# Fitting antibody loops to a cupin surface

The target, a cupin domain-containing protein from Microbulbifer, poses a problem of mixed chemistry. Its strands present aromatic rings and small nonpolar side chains, while neighbouring loops carry polar and charged groups. A binder has to cover the greasy surface and also replace the hydrogen bonds that polar groups lose when water is displaced. All structures and binding outcomes here are computed predictions, not experimental measurements.

Target sequence: MSKHHIMFEHESASTIETVDAPDFTSHENMSGWKARAVEDAGIFMFQFEIDPGAVEYPIHTSDEAWLAYVVSGHGTLYAGDAGENRTEGITYGAGDFITFKPNTPHGWVNGDDKSLILLAKVSHSV

Starting antibody Fv: VH: EVQLVQSGAEVKKPGSSVKVSCKASGYTSNMTLYSWVRQAPGQGLEWMGEIIVILGGTYYAQKFQGRVTITADESTSTAYMELSSLRSEDTAVYYCARSRLFVPEPPYWGQGTLVTVSS VL: NFMLTQPHSVSESPGKTVTISCTRSSGDIGSNPVQWYQQRPGSAPTTVIYRDNKRPSGVPDRFSGSIDSSSNSASLTISGLKTEDEADYYCQSFDDTTGDYVFGGGTKLTVL

Predicted structure:
């Protein structure tokens, strides 16, 4: 069971509170993709768990910058053009960092192993 | 907590297009899913499509494929639905709904936008 | 592609229990989660049940949802009926073959 340990100052000492990490959940139009998220410390962070044979993550853009780390697994990231067509691809593997700059078209296809990928951005609070 | 405010009612002529906006307040996340559902007068609910904000992936009901475009502006927490080649049978209240992708919780609904298509 | 069939209307007295059915025409009702929405006249829909049997915060526990595989249907049950429960109710599920979310035709509940 994954945990979320929170350390904070209380009455001039360190306090630790521990809760369960969120469960992974799926979405019907994203077969083979599961995710969970934590938002804290000014960071929105989520994890993708991606099965072999998961549906393709089509070319898209975000107006946010994202930093990703490949915990395990492998796959292909695709560059795209203004028409949302693939232009070129590069493989990723465990230990790789990926930066998605704002407004940069990209697509994503998992390899033949289960992948676990951590993604984070600066949090935009309510 | 999350509130969705849609743009105001519109009257359109056949053959034109309409673009309805849906602004979310209170919470913003790229794990957001926006859905669009319409309801003709005296009729039931009809799913039109959805956008998964972080992925940019759009999925449209087969009935509306080719006529509907769903987009989102992450910086303003606003989703848009544009329906083209309007016909009188497109007269309906158009609802947006917002949920968090991969979180098992119900969506929040906007107040609805009446679009009337008449000559 | 399938349809979700609901009765056009149901009625029952305050304090009683009503069950609204939602029958899937093809494929297994259990293949994808079923949602239930309440819509009062002139208002947007609101969720009363999601993922077959879960209640959102603020929805009274007299609302319950269930799945019956033998009849290939989902049911919304409202016990202890109140006049404010008078509304239209829609079920919804996902169609794997089309990628569409499908709504039932809706049921008008009258509380007499």
């Amino acid at each position: 069971m994954s945990k979320h340990h929170i350390m904070f100052e209380h009455e001039s000492a360190s306090t630790i509170e521990t809760v369960d990490a969120p469960d992974f959940t799926s979405h019907e139009n994203m077969s083979g993709w599961k995710a969970r998220a934590v938002e804290d410390a000014g960071i929105f962070m989520f994890q993708f768990e991606i099965d072999p044979g998961a549906v393709e993550y089509p070319i898209h853009t975000s107006d946010e910058a994202w930093l990703a780390y490949v915990v395990s697994g492998h796959g292909t990231l695709y560059a795209g053009d203004a028409g949302e067509n693939r232009t070129e691809g590069i493989t990723y593997g465990a230990g790789d960092f990926i930066t998605f700059k704002p407004n940069t078209p990209h697509g994503w296809v998992n390899g033949d192993d289960k992948s676990l990928i951590l993604l984070a951005k600066v949090s935009h609070s309510v | 907590e999350v509130q969705l405010v849609q743009s105001g009612a519109e009257v359109k002529k056949p053959g034109s297009s309409v673009k309805v906006s849906c602004k979310a307040s209170g919470y913003t996340s790229n794990m957001t899913l926006y859905s669009w559902v319409r309801q003709a007068p005296g009729q039931g609910l009809e799913w039109m499509g959805e956008i998964i904000v972080i992925l940019g992936g759009t999925y449209y009901a087969q009935k509306f494929q080719g006529r509907v475009t769903i987009t989102a502006d992450e910086s303003t927490s606003t989703a848009y639905m544009e329906l083209s080649s309007l016909r009188s049978e497109d007269t309906a209240v158009y609802y947006c709904a917002r949920s968090r992708l991969f979180v098992p919780e119900p969506p929040y609904w906007g107040q609805g936008t009446l679009v009337t298509v008449s000559s | 592609n399938f349809m979700l069939t609901q009765p056009h209307s149901v009625s029952e007295s305050p304090g009683k229990t009503v069950t609204i059915s939602c029958t899937r025409s093809s494929g297994d009702i259990g293949s994808n989660p079923v949602q239930w929405y309440q819509q009062r006249p002139g208002s947007a829909p609101t969720t009363v049940i999601y993922r077959d049997n879960k209640r959102p915060s603020g929805v009274p526990d007299r609302f319950s949802g269930s799945i019956d595989s033998s009849s290939n249907s989902a049911s919304l049950t409202i016990s202890g009926l109140k006049t404010e429960d008078e509304a239209d109710y829609y079920c919804q599920s996902f169609d794997d073959t089309t990628g569409d979310y499908v709504f039932g035709g809706g049921t008008k509940l009258t509380v007499l």

Numbering is sequential along each chain and follows no antibody scheme. In the starting model, heavy-chain CDR-H1 and CDR-H2 meet the target's aromatic Phe44, Phe46, Tyr57 and Trp66. The target loop from Thr25 to Met30 lies against CDR-H2, CDR-H3 and light-chain CDR-L3. Each mutant is made from the running best, initially this design, and compared with it.

## 1. Heavy-chain Tyr27Asn

Tyr27Asn in CDR-H1 leaves predicted binding about the same and is not kept. The tyrosine rests against target Val126, whereas asparagine finds no lasting partner, and heavy-chain Asn30 picks up target Phe44. The contact with the target's terminal residue appears dispensable.

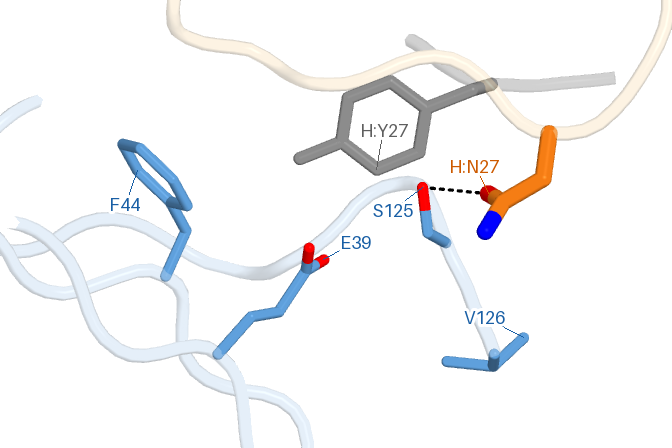
Heavy-chain Tyr27Asn is shown with the old side chain in gray, the new one in orange, and target Glu39, Phe44, Ser125 and Val126 in blue. Here and below, any dashes link polar atoms that lie close in one sampled model; the text counts only contacts that most of the models share.

## 2. Heavy-chain Val103Thr

Val103Thr in CDR-H3 ranks about level with the running best, so valine stays. These similarly shaped side chains both only graze target Thr25, which may be why adding a hydroxyl matters little. Shifts elsewhere, including heavy-chain Ile54 reaching target Phe44 and heavy-chain Leu33 leaving target His27, bring no net advantage.

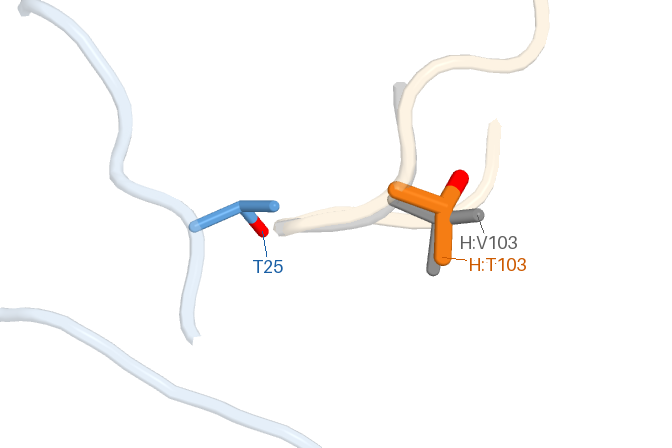
Heavy-chain Val103Thr is shown with target Thr25.

## 3. Heavy-chain Phe102Leu

Phe102Leu in CDR-H3 is predicted to weaken binding and is set aside. Phenylalanine makes a backbone hydrogen bond to target Thr25 and nestles among target Thr25, Ser26, Trp33, Lys34, Ala35 and Phe48. The mutant cannot be placed reliably, so its contacts are unknown. A broad, flat ring plausibly fills this space better than a branched chain.

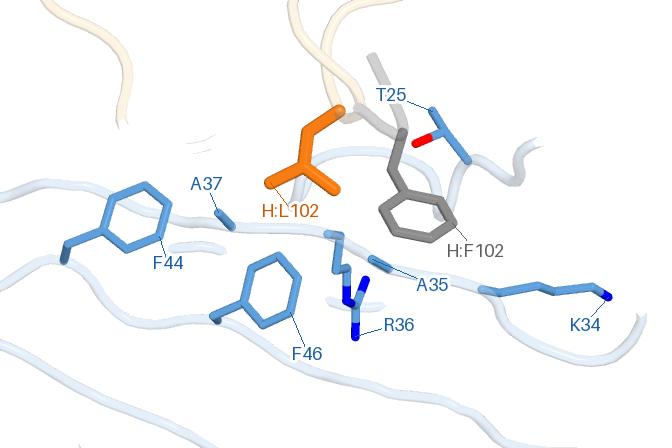
Heavy-chain Phe102Leu is shown with target residues including Thr25, Lys34, Ala35 and Phe46.

## 4. Heavy-chain Leu33Glu

Leu33Glu in CDR-H1 underperforms in silico, and leucine remains. Leucine lies against target His27, but the glutamate mutant yields no trustworthy arrangement to compare. One possible cause is the cost of stripping water from a carboxylate at a formerly nonpolar position.

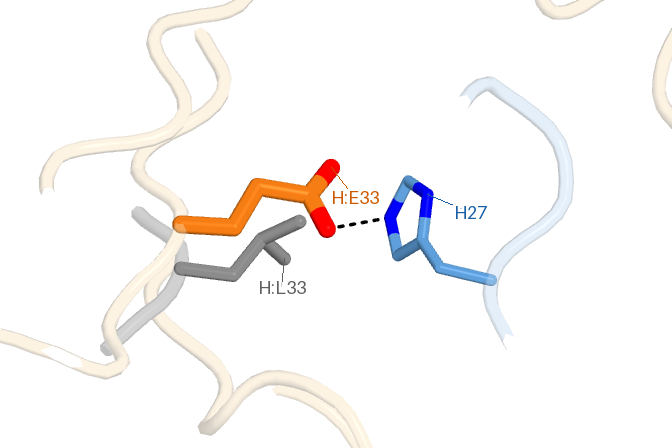
Heavy-chain Leu33Glu appears with target His27.

## 5. Heavy-chain Leu101Val

With Leu101Val in CDR-H3, predicted binding is stronger, and this mutant becomes the running best. Both side chains touch target His27, and the gains appear in CDR-H1. Heavy-chain Asn30 now meets target Phe44 and hydrogen-bonds to target Lys121, while heavy-chain Met31 reaches target Ala37. The shorter valine may let the neighbouring loop settle closer to the strands.

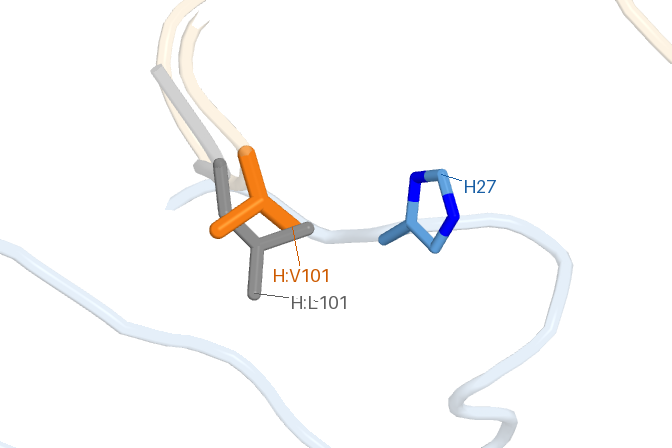
Heavy-chain Leu101Val is drawn with target His27.

## 6. Light-chain Arg51Gly

Arg51Gly in CDR-L2 makes no appreciable difference to predicted binding and is not adopted. Neither residue holds a persistent contact with the target, which probably explains why a large charged side chain can be removed so quietly.

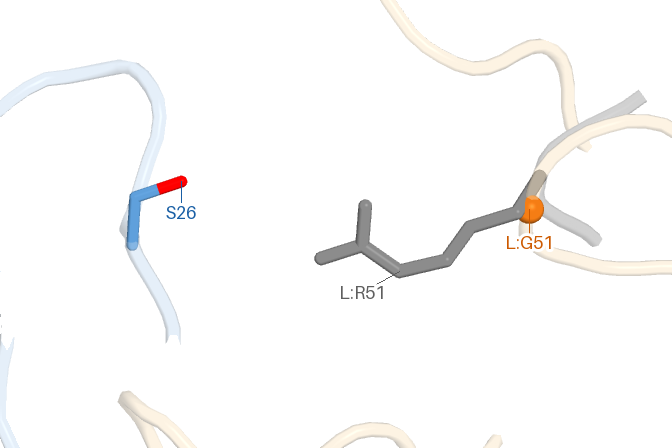
Light-chain Arg51Gly is shown with target Ser26.

## 7. Heavy-chain Tyr59Leu

Tyr59Leu in CDR-H2 ranks worse, so tyrosine stays. Leucine preserves the contact with target Asn29, but light-chain Tyr101 loses both its hydrogen bond and its packing with target Glu28. The heavy-chain ring may therefore help organize how the two chains meet this target loop.

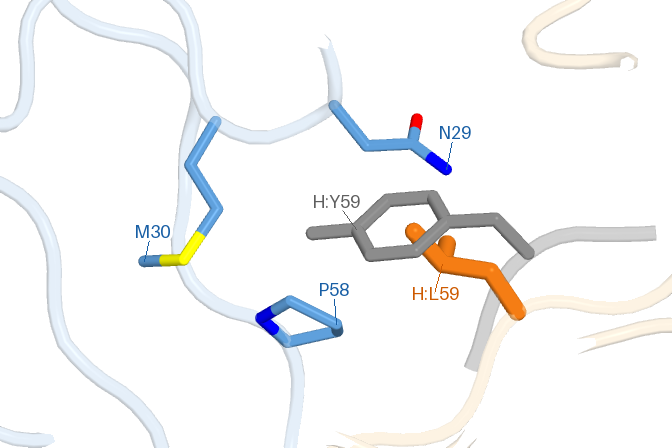
Heavy-chain Tyr59Leu appears with target Asn29, Met30 and Pro58.

## 8. Heavy-chain Pro104Ser

Predicted binding holds steady with Pro104Ser in CDR-H3, and the running best is unchanged. Proline only brushes target Thr25, and serine has no stable contact. Light-chain Tyr101 stops leaning on target Glu28, while heavy-chain Glu74 meets target Asp63. The rigid proline ring does not seem essential.

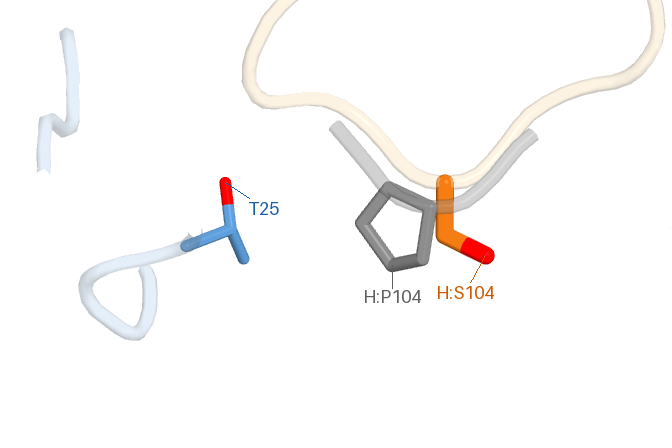
Heavy-chain Pro104Ser is drawn with target Thr25.

## 9. Heavy-chain Ile54Val

Ile54Val in CDR-H2 performs about equally in silico and is not carried forward. Isoleucine sits against target Phe44, Phe46 and Trp66. Valine, one carbon smaller, gives up Phe46 but keeps the others, suggesting that this aromatic patch allows some latitude in the size of a branched nonpolar partner.

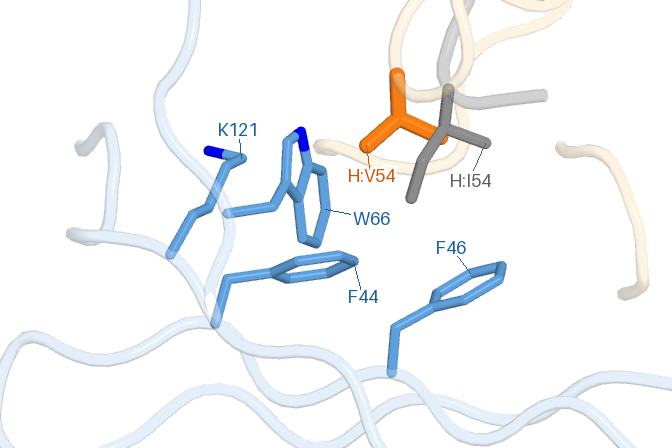
Heavy-chain Ile54Val is shown with target Phe44, Phe46, Trp66 and Lys121.

## 10. Heavy-chain Phe102Asn

Phe102Asn in CDR-H3 is expected to reduce affinity and is dropped. In the running best, the ring touches target Ser26, His27, Met30, Lys34, Ala35 and Phe46. Asparagine keeps the backbone hydrogen bond to target Thr25 but lies only against target Ala35 and Arg36. CDR-H1 also loses its links to target Lys121 and Ala37. A small amide seems a poor substitute for the ring's surface, even with new hydrogen bonds from CDR-H2.

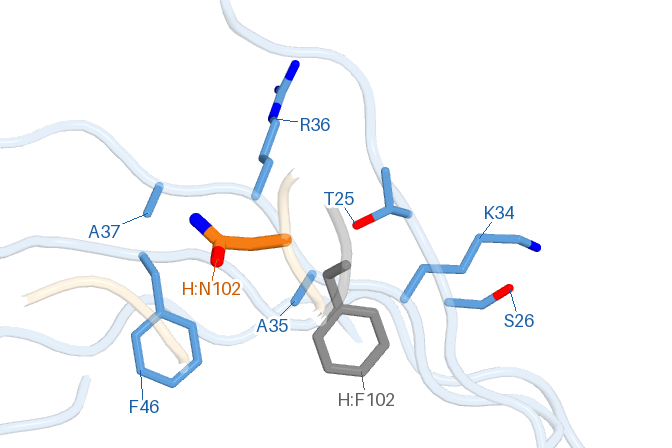
Heavy-chain Phe102Asn appears with target residues including Thr25, Ser26, Ala35, Arg36 and Phe46.

## 11. Heavy-chain Tyr59Arg

Predicted binding is weaker with Tyr59Arg in CDR-H2, and tyrosine is retained. Arginine stays against target Asn29 and adds a hydrogen bond to its backbone, while light-chain Tyr101 loses its packing with target Glu28. Heavy-chain Pro104Ser tolerates that same loss, so the contacts do not fully explain the result. Together with the leucine mutant, it suggests a preference for an aromatic ring.

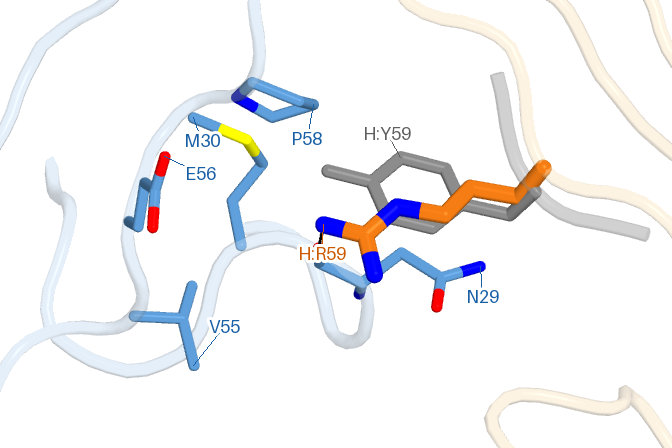
Heavy-chain Tyr59Arg is drawn with target Asn29, Met30, Val55, Glu56 and Pro58.

## 12. Light-chain Phe94His

Phe94His in CDR-L3 outperforms the running best in silico and is carried forward alongside heavy-chain Leu101Val. Like phenylalanine, histidine lies against target Glu28 and Asn29, but it also hydrogen-bonds to Asn29. The backbone of light-chain Gly99 gains a hydrogen bond to the same residue. A ring containing nitrogen likely suits this polar loop because it offers both a flat surface and a bonding partner.

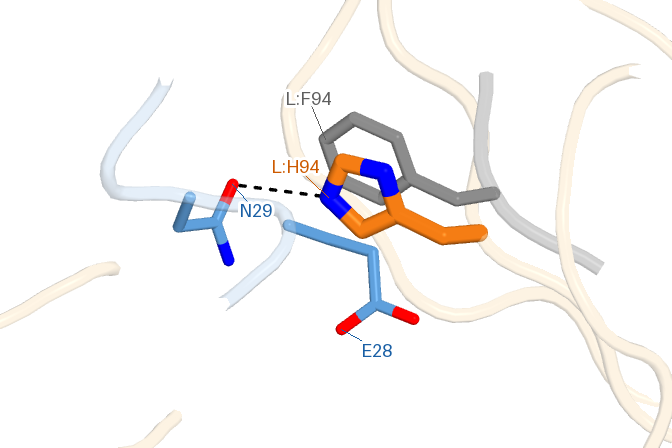
Light-chain Phe94His is shown with target Glu28 and Asn29.

## 13. Heavy-chain Gly57Leu

Gly57Leu in CDR-H2 is predicted to strengthen binding greatly and joins the running best. Glycine has no side chain and no regular contact, whereas leucine reaches target Met30, Tyr57 and Pro58. Heavy-chain Ile52 and Phe102 give up target Met30, and heavy-chain Glu74 loses a hydrogen bond to the backbone of target Asp63. Covering the nonpolar patch between the target's loops apparently far outweighs these losses.

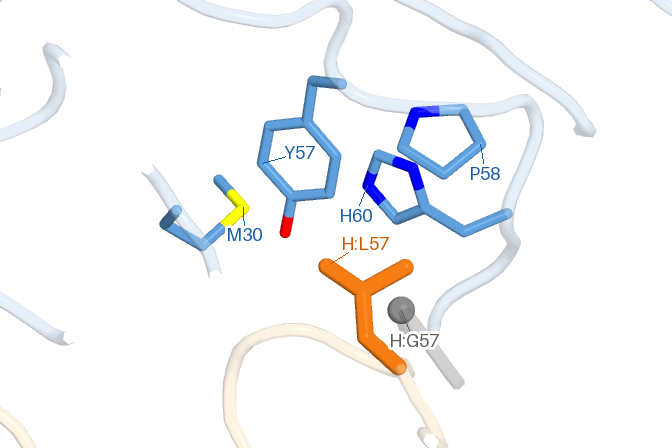
Heavy-chain Gly57Leu appears with target Met30, Tyr57, Pro58 and His60.

## 14. Light-chain His94Asn

His94Asn in CDR-L3 ranks far worse, so histidine stays. Asparagine still touches target Glu28 but neither rests against nor hydrogen-bonds to target Asn29. Light-chain Tyr101 also loses its hold on target Glu28. Polarity alone seems insufficient: phenylalanine offers the reach of a ring, asparagine offers polar atoms, and histidine offers both.

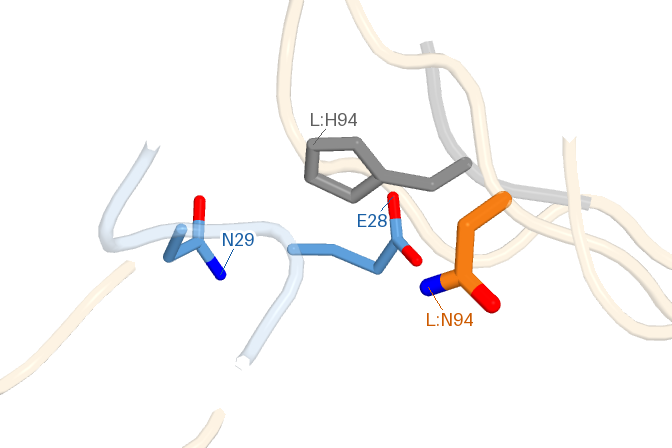
Light-chain His94Asn is drawn with target Glu28 and Asn29.

## 15. Heavy-chain Met31Leu

Met31Leu in CDR-H1 is expected to leave affinity much as it is, and methionine remains. Both side chains cover target Ala37, Phe44 and Phe46, and in the mutant heavy-chain Leu55 also meets Phe46. Nonpolar bulk of about this size appears to serve whether branched or unbranched.

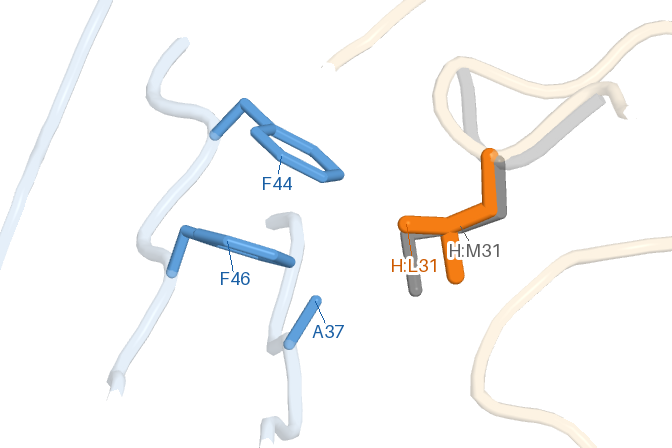
Heavy-chain Met31Leu is shown with target Ala37, Phe44 and Phe46.

## 16. Heavy-chain Phe102Met

Phe102Met in CDR-H3 underperforms in silico and is not kept. Methionine retains the backbone hydrogen bond to target Thr25 and touches target Thr25, Ser26 and Ala35, but misses His27 and Phe46. Among other shifts, heavy-chain Ile54 leaves target Phe46 and heavy-chain Leu55 leaves target Met30. A flexible chain seems unable to span loop and strand as fully as the ring does.

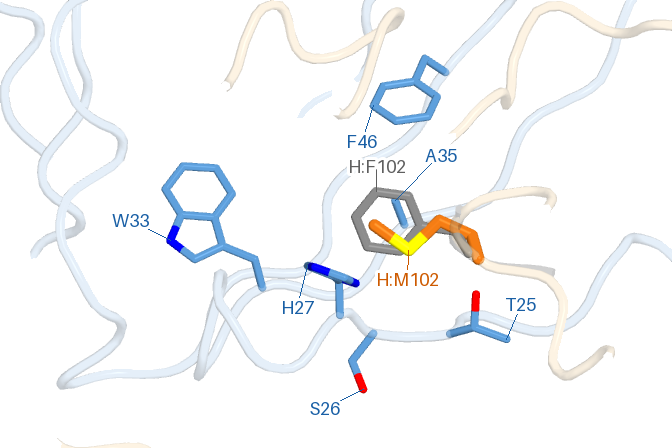
Heavy-chain Phe102Met appears with target Thr25, Ser26, His27, Trp33, Ala35 and Phe46.

## 17. Heavy-chain Phe102Leu

Phe102Leu, now made in the current running best, again ranks worse, and phenylalanine stays in CDR-H3. Leucine lies against target Ala35, Arg36, Ala37 and Phe46, but loses target Ser26, His27 and the backbone hydrogen bond to Thr25. Light-chain Asn32 gains a hydrogen bond to target Glu28, though light-chain Asp96 brings a like charge close to it. Leucine appears to hold the strands at the expense of the loop.

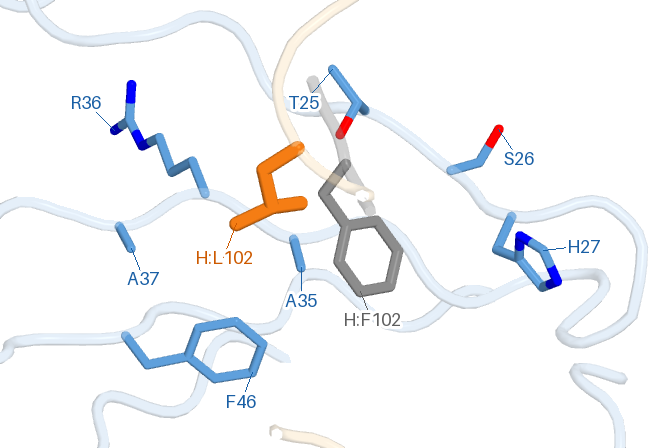
Heavy-chain Phe102Leu is drawn with target Thr25, Ser26, His27, Ala35, Arg36, Ala37 and Phe46.

## The best design and what the target wants

The best design of the series combines heavy-chain Gly57Leu/Leu101Val with light-chain Phe94His. It ranks far better than the start, and its interface is predicted with confidence.

Final sequence: VH: EVQLVQSGAEVKKPGSSVKVSCKASGYTSNMTLYSWVRQAPGQGLEWMGEIIVILGLTYYAQKFQGRVTITADESTSTAYMELSSLRSEDTAVYYCARSRVFVPEPPYWGQGTLVTVSS VL: NFMLTQPHSVSESPGKTVTISCTRSSGDIGSNPVQWYQQRPGSAPTTVIYRDNKRPSGVPDRFSGSIDSSSNSASLTISGLKTEDEADYYCQSHDDTTGDYVFGGGTKLTVL

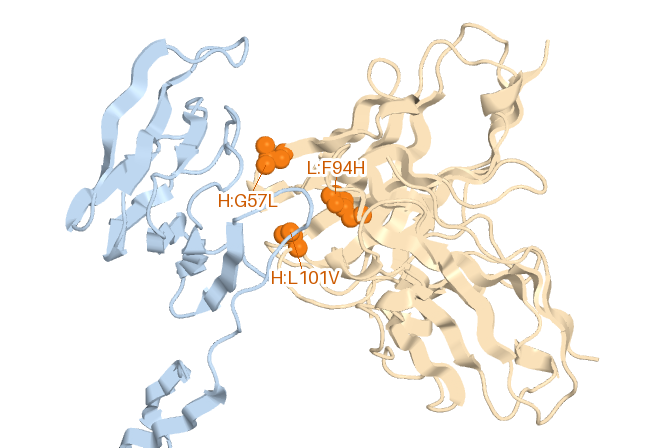
The whole final complex is shown with the target in pale blue, the binder in pale orange and the side chains that differ from the start as orange spheres.

Over the target's greasy surface, the predictions favor aliphatic side chains. The largest gain comes from heavy-chain Leu57, which joins heavy-chain Leu55 against target Met30 and Tyr57. Heavy-chain positions 31 and 54 cover the patch around target Phe44, with methionine or leucine serving at the first and isoleucine or valine at the second.

Along the target's polar loop, the predictions favor rings and well-placed hydrogen bonds. Heavy-chain Phe102 bridges loop and strands, with compact valine preferred to leucine at position 101 beside it. Heavy-chain Tyr59 and light-chain His94 and Tyr101 surround target Glu28 and Asn29. Heavy-chain Glu50 bonds to target His27 and Asn29, and on the strands heavy-chain Asn30 bonds to target Glu39 and Lys121, though no mutant tests either position.

The substitutions to avoid, by these predictions, are nonaromatic residues at heavy-chain 59 and 102, a small amide at light-chain 94, and glutamate at heavy-chain 33. The changes tried at the margins, heavy-chain 27, 103 and 104 and light-chain 51, make little difference. The favored binder covers the target's nonpolar patches and meets its polar loop with hydrogen bonds while keeping its rings in place.